Engineer: An aspartate on a target strand draws hydrogen bonds from several light-chain residues of this antibody Fv. The target is a leucine-rich repeat domain-containing protein from Enterococcus.

Target: MNTELENILTSEIDPLVSTFITRVVEPENQTAIQIKDRNLERCLKEHFGLSENEPITDKHMESLIVLDVSNQEIADLSGMEHAKNIENFRFNNNRVSDLSPLGELPNIKIIGADSNQISSLETLKDCPFT

Starting design: VH: QVQLQHSGGGLEQPGGSLRISCAASGFTIENYKMSWVRQAPGKGLQWVSTIIIPIDGIHYADSVRGRFTVSRDTSKNMVYLQMNSLRVEDTALYYCVKDDYEDSFWGQGTLVTVSS VL: DIQMTQSPATLSVSPGETVTLSCRASQSVNSYLAWYRHKAGQAPMILVSGFLSRASGAPARFSGSGYGTEFTLTITSLQSEDFAVYYCLQYRGPLLTFGQGTKVEVK

Backbone model:
């Protein structure tokens, strides 16, 4: 947000209007996604080659087709609902109990969820998997 | 039909520069990861660089970092590899690759030769 | 940096045999491992990918197994087109690494 923002500011636009324009423009391309579980966040940032200070965005999550976060001490899959194109997701040997983030993912073909704390597969009843 | 058409290969001297190109058809590159892979004469496959186009996530092998630059032009459906400060060991057949690891599409390759 | 080591370097076999190729990673790559066949004069062909599932269009005689650091590719009933060089590729994270290759040649 460098040259174009500077041009707006030098065009004698009201500073408050310029602030609103900048904010409206920013969210249109990518939206930062909160990943609540710190271990899941670390795994995703490793996958994408992101530093600790770089946000994971909806575009990052949409680019996921295959993801294996097994053996990572993950307890909370919140944020995975944004992986709208994911087909193969493995999270064996974690501490997950709530699968609701996966419930609306249309392309799931393979889930690896062994050795977790899951008591019900109801969320996944419409998903093809083994 | 997915096709990846290479161009721009040729002969250069050490220290020279060359840009090779990959024209994609049958899909739009905007939503995909594209990679460059090379094979030197008598050697195995070596990954060179990747661009994850939706996020402009760019990564390089150590052997080329700082010398090569990958880029894209989504309006032309093109991926480029700008190779600067060429070395003899950069001599290779260079492939452009669309790979989601369920299906993999490789171009025909373009030969880059670096020789005094 | 993850290093990939393939063994054997060369394998001399007859058509119709069953063979197993090995790939070892210097650190875990979970299931992020693919296998390619590369015949001289052709582009590489993906055989196994994802959670070691056979890739689209790959012949049924190819199968992969393994997780973490140790992986195998099994080829049952070798055909003439299978005399080629085979590569494993790790794709965990943003930096990719090929193994050095295994050449499968006719005895």
């Amino acid at each position: 947000m460098n040259t174009e923002l500077e041009n707006i500011l030098t065009s004698e636009i009201d500073p408050l209007v310029s602030t609103f324009i900048t904010r409206v423009v920013e969210p249109e391309n990518q939206t930062a996604i909160q990943i609540k579980d710190r271990n899941l966040e670390r795994c995703l940032k490793e996958h994408f080659g992101l530093s600790e200070n770089e946000p994971i965005t909806d575009k990052h999550m949409e680019s996921l087709i295959v993801l294996d976060v097994s053996n990572q001490e993950i307890a909370d899959l919140s944020g995975m609902e944004h992986a709208k194109n994911i087909e193969n997701f493995r999270f064996n040997n974690n501490r997950v109990s709530d699968l609701s983030p996966l419930g609306e993912l249309p392309n799931i073909k393979i889930i690896g969820a062994d050795s977790n704390q899951i008591s019900s597969l109801e969320t996944l009843k419409d998903c093809p998997f083994t | 039909q997915v096709q990846l058409q290479h161009s721009g290969g040729g002969l250069e001297q050490p220290g020279g520069s060359l840009r090779i190109s990959c024209a994609a058809s049958g899909f739009t590159i905007e939503n995909y990861k594209m990679s460059w892979v090379r094979q030197a004469p008598g050697k195995g496959l070596q990954w060179v660089s990747t661009i994850i186009i939706p996020i402009d996530g760019i990564h390089y092998a150590d052997s080329v970092r700082g010398r090569f630059t990958v880029s894209r032009d989504t309006s032309k459906n093109m991926v480029y590899l700008q190779m600067n400060s060429l070395r003899v060991e950069d001599t290779a057949l260079y492939y452009c690759v669309k790979d989601d690891y369920e299906d993999s599409f490789w171009g025909q390759g373009t030969l880059v030769t670096v020789s005094s | 940096d993850i290093q990939m080591t393939q063994s054997p370097a060369t394998l001399s076999v007859s058509p119709g045999e069953t063979v197993t190729l090995s790939c070892r990673a210097s650190q875990s790559v979970n299931s992020y491992l693919a296998w390619y066949r590369h015949k001289a004069g052709q582009a590489p062909m993906i055989l196994v990918s994802g959670f070691l599932s056979r890739a689209s269009g790959a012949p049924a005689r190819f199968s992969g197994s393994g997780y973490g650091t140790e992986f195998t590719l099994t080829i049952t009933s070798l055909q003439s087109e299978d005399f080629a060089v085979y590569y494993c590729l790790q794709y965990r994270g943003p930096l990719l690494t090929f193994g050095q290759g295994t050449k499968v040649e006719v005895k």

Analyst: That is Asp68. Structures and outcomes here are computed, not measured, with each swap judged by a model's rating of the interface. Numbering runs sequentially along each chain. Binder residues are marked heavy or light, and the rest are the target's.

Engineer: Light Ser31 in CDR-L1 hydrogen-bonds to Asp68, and light Arg92 in CDR-L3 forms a salt bridge with Glu46. What about light p.Ser31Lys with light p.Arg92His?

Analyst: Predicted affinity falls sharply. The model cannot place this mutant reliably. Both swaps alter polar contacts, so neither can be singled out.

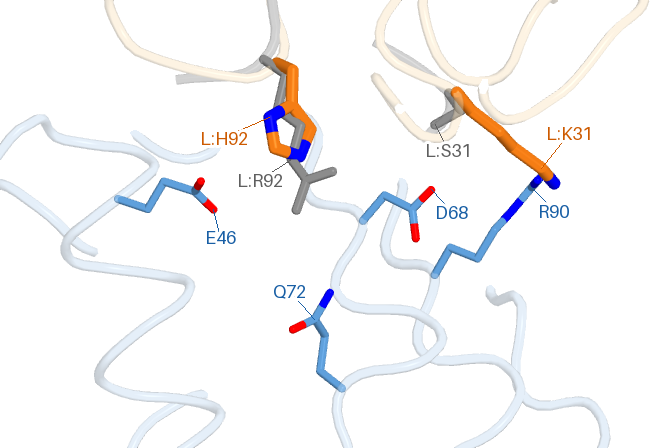
Light p.Ser31Lys and p.Arg92His overlaid on the earlier pose near Glu46 and Asp68, with old side chains gray, new ones orange and target residues blue. Each close-up shows one of several predicted models, with close polar atoms joined by dashes; the text follows the consensus of the predictions, so the two can differ.

Engineer: Heavy His59 in CDR-H2 grazes Phe48 and Gly49, while heavy Glu102 in CDR-H3 sits near Glu87. How do heavy p.His59Tyr and heavy p.Glu102Tyr fare?

Analyst: They are predicted to boost binding greatly, making this mutant the incumbent. Heavy Tyr59 hydrogen-bonds to the Phe48 backbone. Heavy Tyr102 lies against Ile65, Val66 and Glu87, hydrogen-bonding to the last. Relieving repulsion between glutamates plausibly helps, though the swaps share the credit.

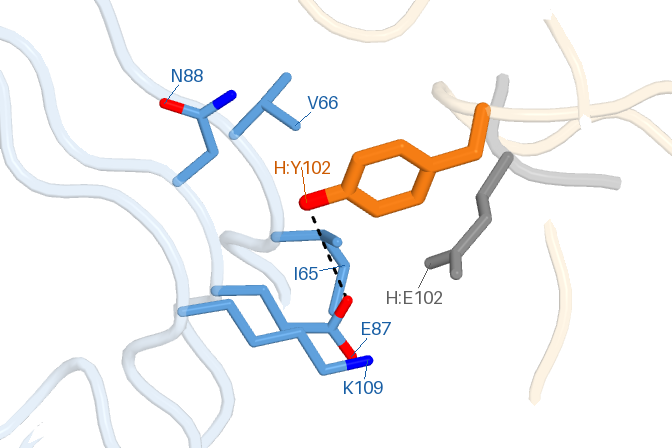
Heavy p.Glu102Tyr beside Ile65, Val66 and Glu87.

Engineer: Heavy Ile55 in CDR-H2 contacts Phe48, Lys59 and His60. Light Phe51 in CDR-L2 covers Val66, Leu67, Asp68, Asn88 and Arg90. What of heavy p.Ile55Tyr with light p.Phe51Ile?

Analyst: The pair is computed to be unfavorable. Heavy Tyr55 keeps those neighbors and adds Ser63, but light Ile51 only brushes Arg90. Lost coverage of the strands may be the cost.

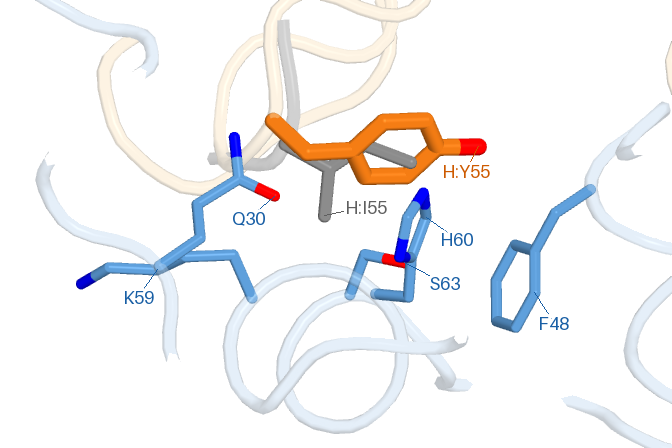
Heavy p.Ile55Tyr near Phe48, Lys59, His60 and Ser63.

Engineer: Light Asn30 in CDR-L1 hydrogen-bonds to the Asp68 backbone. And light p.Asn30Arg?

Analyst: It is expected to reduce affinity substantially. The arginine pairs with Glu46 but approaches the positive Arg42, and the binder moves, taking CDR-H3 off Ile65. Repulsion and displacement may outweigh the salt bridge.

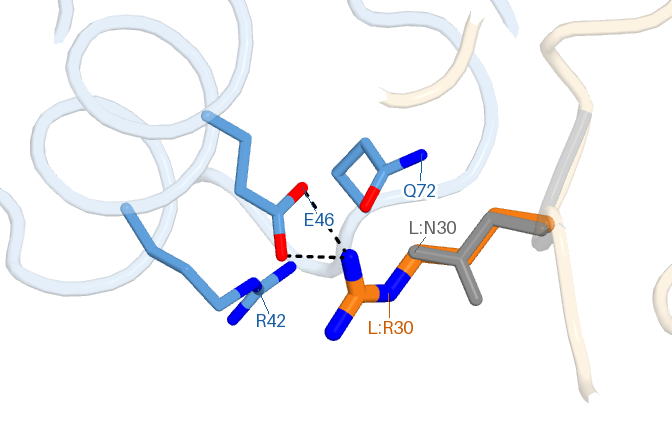
Light p.Asn30Arg near Arg42, Glu46 and Gln72.

Engineer: What does light p.Phe51Ile do alone, at the ring spanning Val66 to Arg90?

Analyst: Predicted affinity falls. The isoleucine makes no lasting contact, and the binder repositions. A short, branched side chain apparently cannot replace that flat ring.

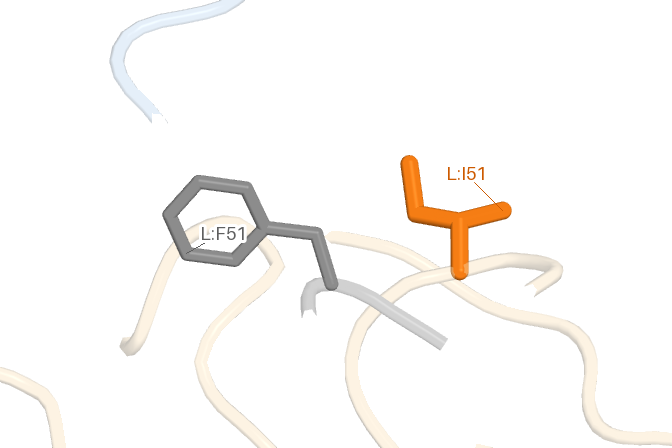
Light p.Phe51Ile, with no target residue close enough to draw.

Engineer: Light Pro94 in CDR-L3 rests against Phe48 and Gly49. How about light p.Pro94Tyr?

Analyst: That is inferior by the score. Tyrosine touches the same residues in an altered pose, so contacts don't explain the loss. Proline's rigidity may support the loop.

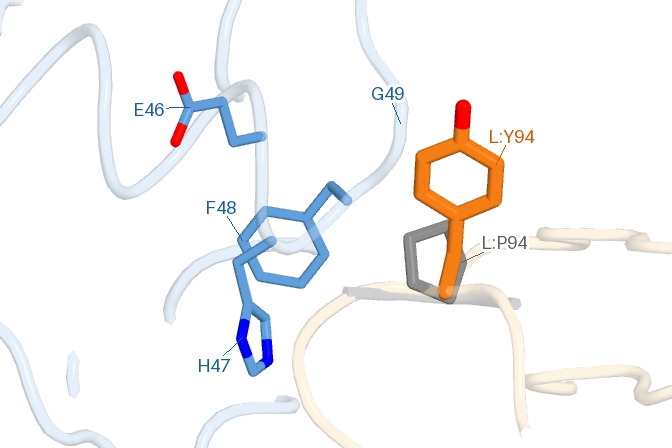
Light p.Pro94Tyr beside Phe48 and Gly49.

Engineer: Light Arg92 has its salt bridge to Glu46. What happens with light p.Arg92Trp?

Analyst: It is expected to enhance affinity, and joins the incumbent. Tryptophan lies against Cys43 and His47, hydrogen-bonds to Glu46, and bonds to His47 through its backbone. The indole probably suits this helix by covering more surface while still donating a hydrogen bond.

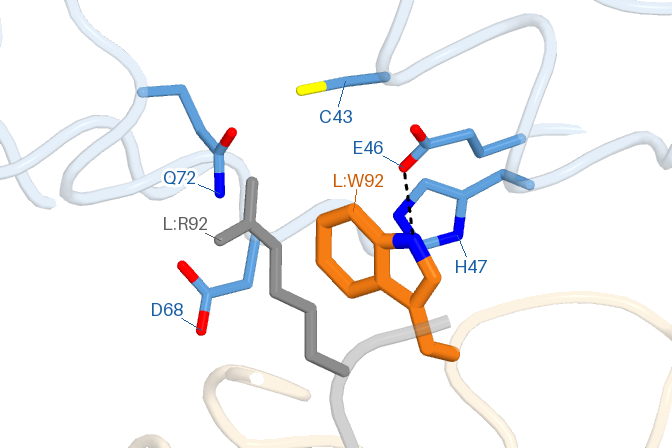
Light p.Arg92Trp near Cys43, Glu46 and His47.

Engineer: Light Asn30 now bonds to the Asp68 and Ser70 backbones, and light Gly93 in CDR-L3 skims Glu46 and His47. What about light p.Asn30Leu with light p.Gly93Phe?

Analyst: Predicted affinity rises, and both carry forward. Light Leu30 meets Gln72, and light Phe93 rests on Glu46. As the binder resettles, framework light Tyr67 trades its Asp68 hydrogen bond for contacts with Ser70, Asn71 and Gln72. Broader packing may explain the gain, but neither swap is isolated.

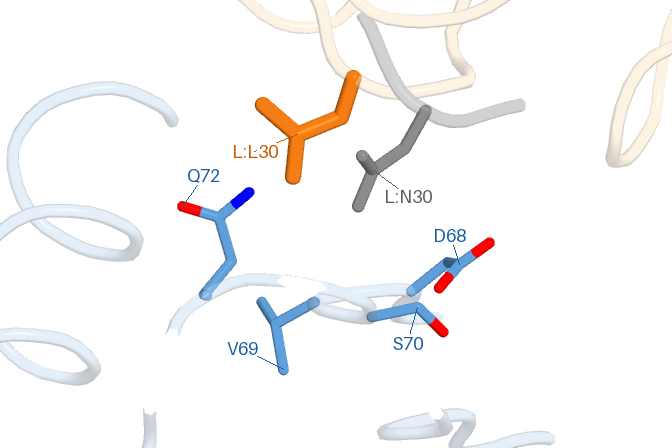
Light p.Asn30Leu near Asp68, Ser70 and Gln72.

Engineer: Heavy Tyr101 in CDR-H3 touches Val66, and light Trp92 contacts Cys43, Glu46, His47 and Leu67. How does heavy p.Tyr101Pro with light p.Trp92Arg compare?

Analyst: It is far inferior by the score. Proline still reaches Val66, but arginine offers only the Glu46 salt bridge, and contacts around Ser70 slip. Losing the indole likely hurts, and proline may also distort CDR-H3.

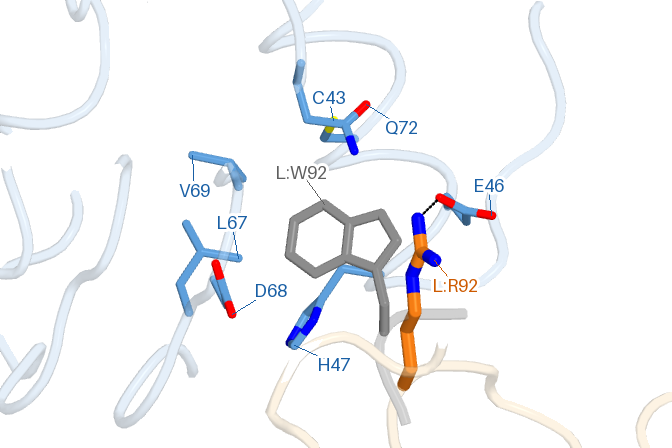
Light p.Trp92Arg near Cys43, Glu46, His47 and Leu67.

Engineer: Light Phe51 sits against Val66, Asp68, Asn88 and Arg90. What about light p.Phe51Tyr?

Analyst: It is predicted to diminish binding severely. No dependable placement emerges, so contacts cannot say why. The added hydroxyl may not fit this particular arrangement.

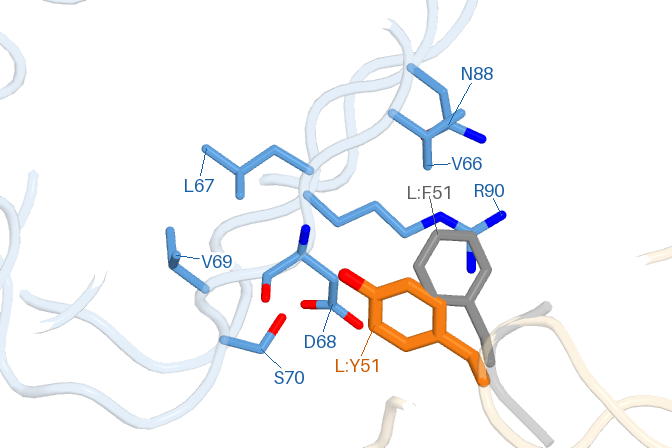
Light p.Phe51Tyr overlaid on the earlier pose near Val66, Asp68, Asn88 and Arg90.

Engineer: Heavy Gly57 in CDR-H2 has no stable contact, while light Trp92 lies along the Glu46 helix. What of heavy p.Gly57Arg with light p.Trp92Arg?

Analyst: Together they are computed to be unfavorable. Heavy Arg57 bonds to the Gly49 backbone and pairs with Glu54, and light Arg92 pairs with Glu46. The binder moves, and these charge pairs seemingly cannot replace the indole's packing.

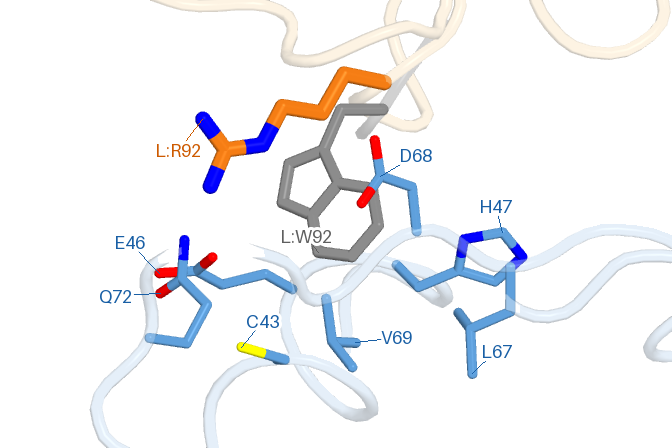
Light p.Trp92Arg beside Glu46 and His47.

Engineer: Light Phe51 covers the strands, and light Phe93 touches Glu46. What if light p.Phe51Tyr comes with light p.Phe93Ser?

Analyst: Predicted affinity is essentially unchanged, and the incumbent stays. In a different pose, light Tyr51 just grazes Asp68 and light Ser93 grazes Glu46. The contacts don't explain this tolerance. Perhaps the small serine permits a position that accommodates the tyrosine.

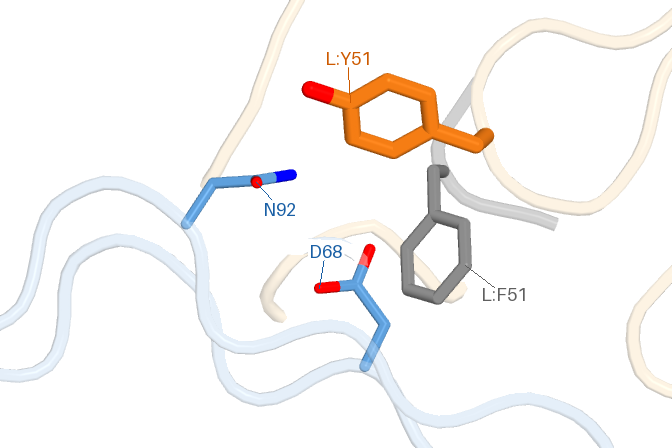
Light p.Phe51Tyr near Asp68 and Asn92.

Engineer: Light Leu30 contacts Gln72, and light Trp92 spans Cys43, Glu46, His47 and Leu67. How about light p.Leu30Asn with light p.Trp92Arg?

Analyst: Predicted affinity falls steeply. The Asp68 backbone bond and Glu46 salt bridge return, but light Tyr67 loses Ser70 and Asn71, and heavy Tyr102 loses its hydrogen bond to Asn88. Packing again appears worth more than the restored polar contacts.

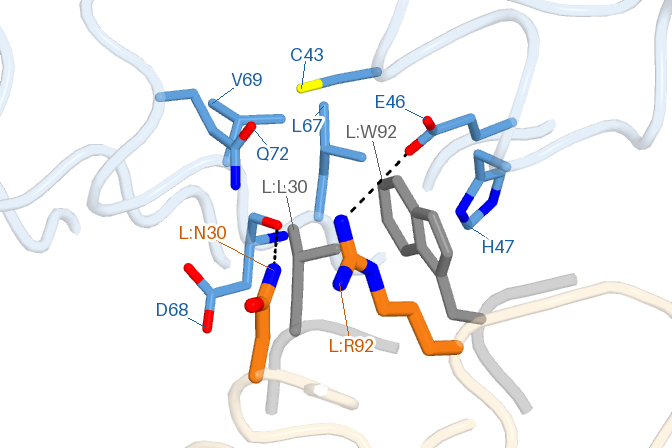
Light p.Leu30Asn and p.Trp92Arg near Glu46, His47, Asp68 and Gln72.

Engineer: Heavy Tyr59 now only brushes Phe48, and light Ser31 hydrogen-bonds to Asp68. What do heavy p.Tyr59Leu and light p.Ser31Tyr do?

Analyst: The mutant is about level by the score, so it is not kept. The binder adjusts, with heavy Leu59 reaching Phe20 and light Tyr31 skimming Asp68, Ser70 and Asn71. New hydrophobic contact may offset the lost hydrogen bond.

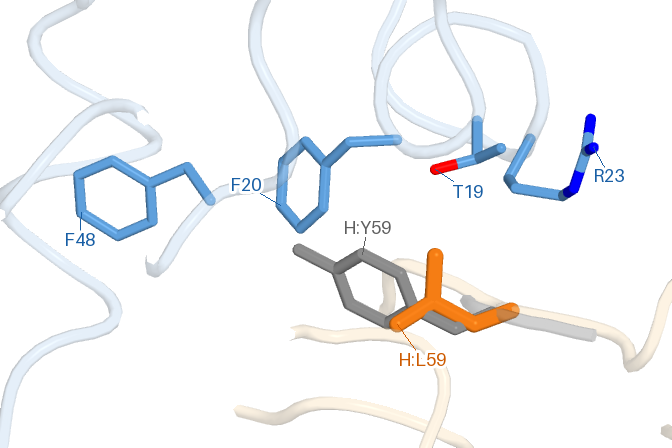
Heavy p.Tyr59Leu near Phe20 and Phe48.

Engineer: Heavy Ile55 now leans on Ser63. And heavy p.Ile55Ala?

Analyst: It is computed to be strongly unfavorable, and the model finds no trustworthy arrangement. That modest contact hardly explains so large a loss. Isoleucine's bulk may also brace CDR-H2.

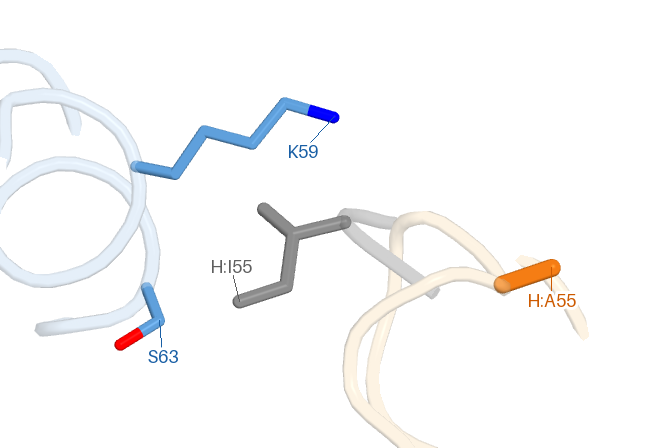
Heavy p.Ile55Ala overlaid on the earlier pose near Lys59 and Ser63.

Engineer: Heavy Tyr59 grazes Phe48. Light Tyr32 in CDR-L1 lies against His47 and Asp68, bonding to the latter's backbone. What about heavy p.Tyr59Arg with light p.Tyr32Leu?

Analyst: They are predicted to diminish binding. Heavy Arg59 stays marginal, while light Leu32 loses the hydrogen bond and most packing as the binder moves. The light swap is the likelier cause, though it is not isolated.

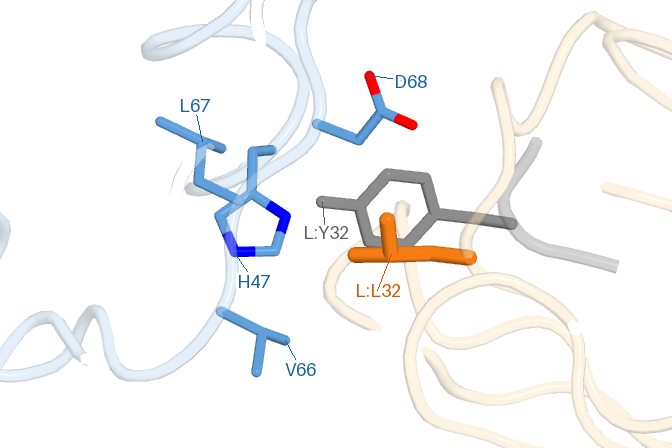
Light p.Tyr32Leu near His47 and Asp68.

Engineer: Which design comes out best?

Analyst: The incumbent, with heavy p.His59Tyr and p.Glu102Tyr, and light p.Asn30Leu, p.Arg92Trp and p.Gly93Phe. Its modelled interface is confident, and its predicted binding is far above the start's.

Final design: VH: QVQLQHSGGGLEQPGGSLRISCAASGFTIENYKMSWVRQAPGKGLQWVSTIIIPIDGIYYADSVRGRFTVSRDTSKNMVYLQMNSLRVEDTALYYCVKDDYYDSFWGQGTLVTVSS VL: DIQMTQSPATLSVSPGETVTLSCRASQSVLSYLAWYRHKAGQAPMILVSGFLSRASGAPARFSGSGYGTEFTLTITSLQSEDFAVYYCLQYWFPLLTFGQGTKVEVK

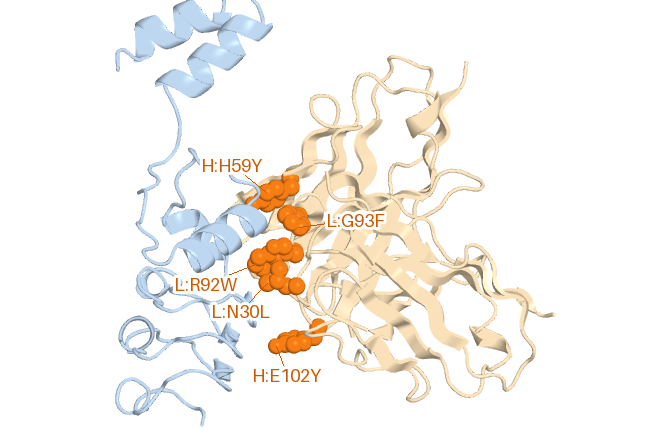
The final complex, with the target pale blue, the binder pale orange and changed side chains as orange spheres.

Engineer: What does this target want from a binder?

Analyst: The predictions favor broad aromatic packing supported by hydrogen bonds. On the Glu46 helix, that means tryptophan at light 92, with proline at light 94 against Phe48. Across the strands, it means phenylalanine at light 51 and, probably, tyrosine rather than an acid at heavy 102. Around Asp68, light Tyr32 and Ser31 supply hydrogen bonds, while light Tyr67 reaches the Ser70 loop. Heavy 55 needs bulk such as isoleucine's. Light Leu30 and Phe93 are favored as a pair, and heavy 59 looks more permissive.

The predictions disfavor arginine at light 30, trading the tryptophan for a salt bridge, and shrinking heavy 55 or light 51. Tyrosine at light 51 is tolerated only alongside serine at light 93.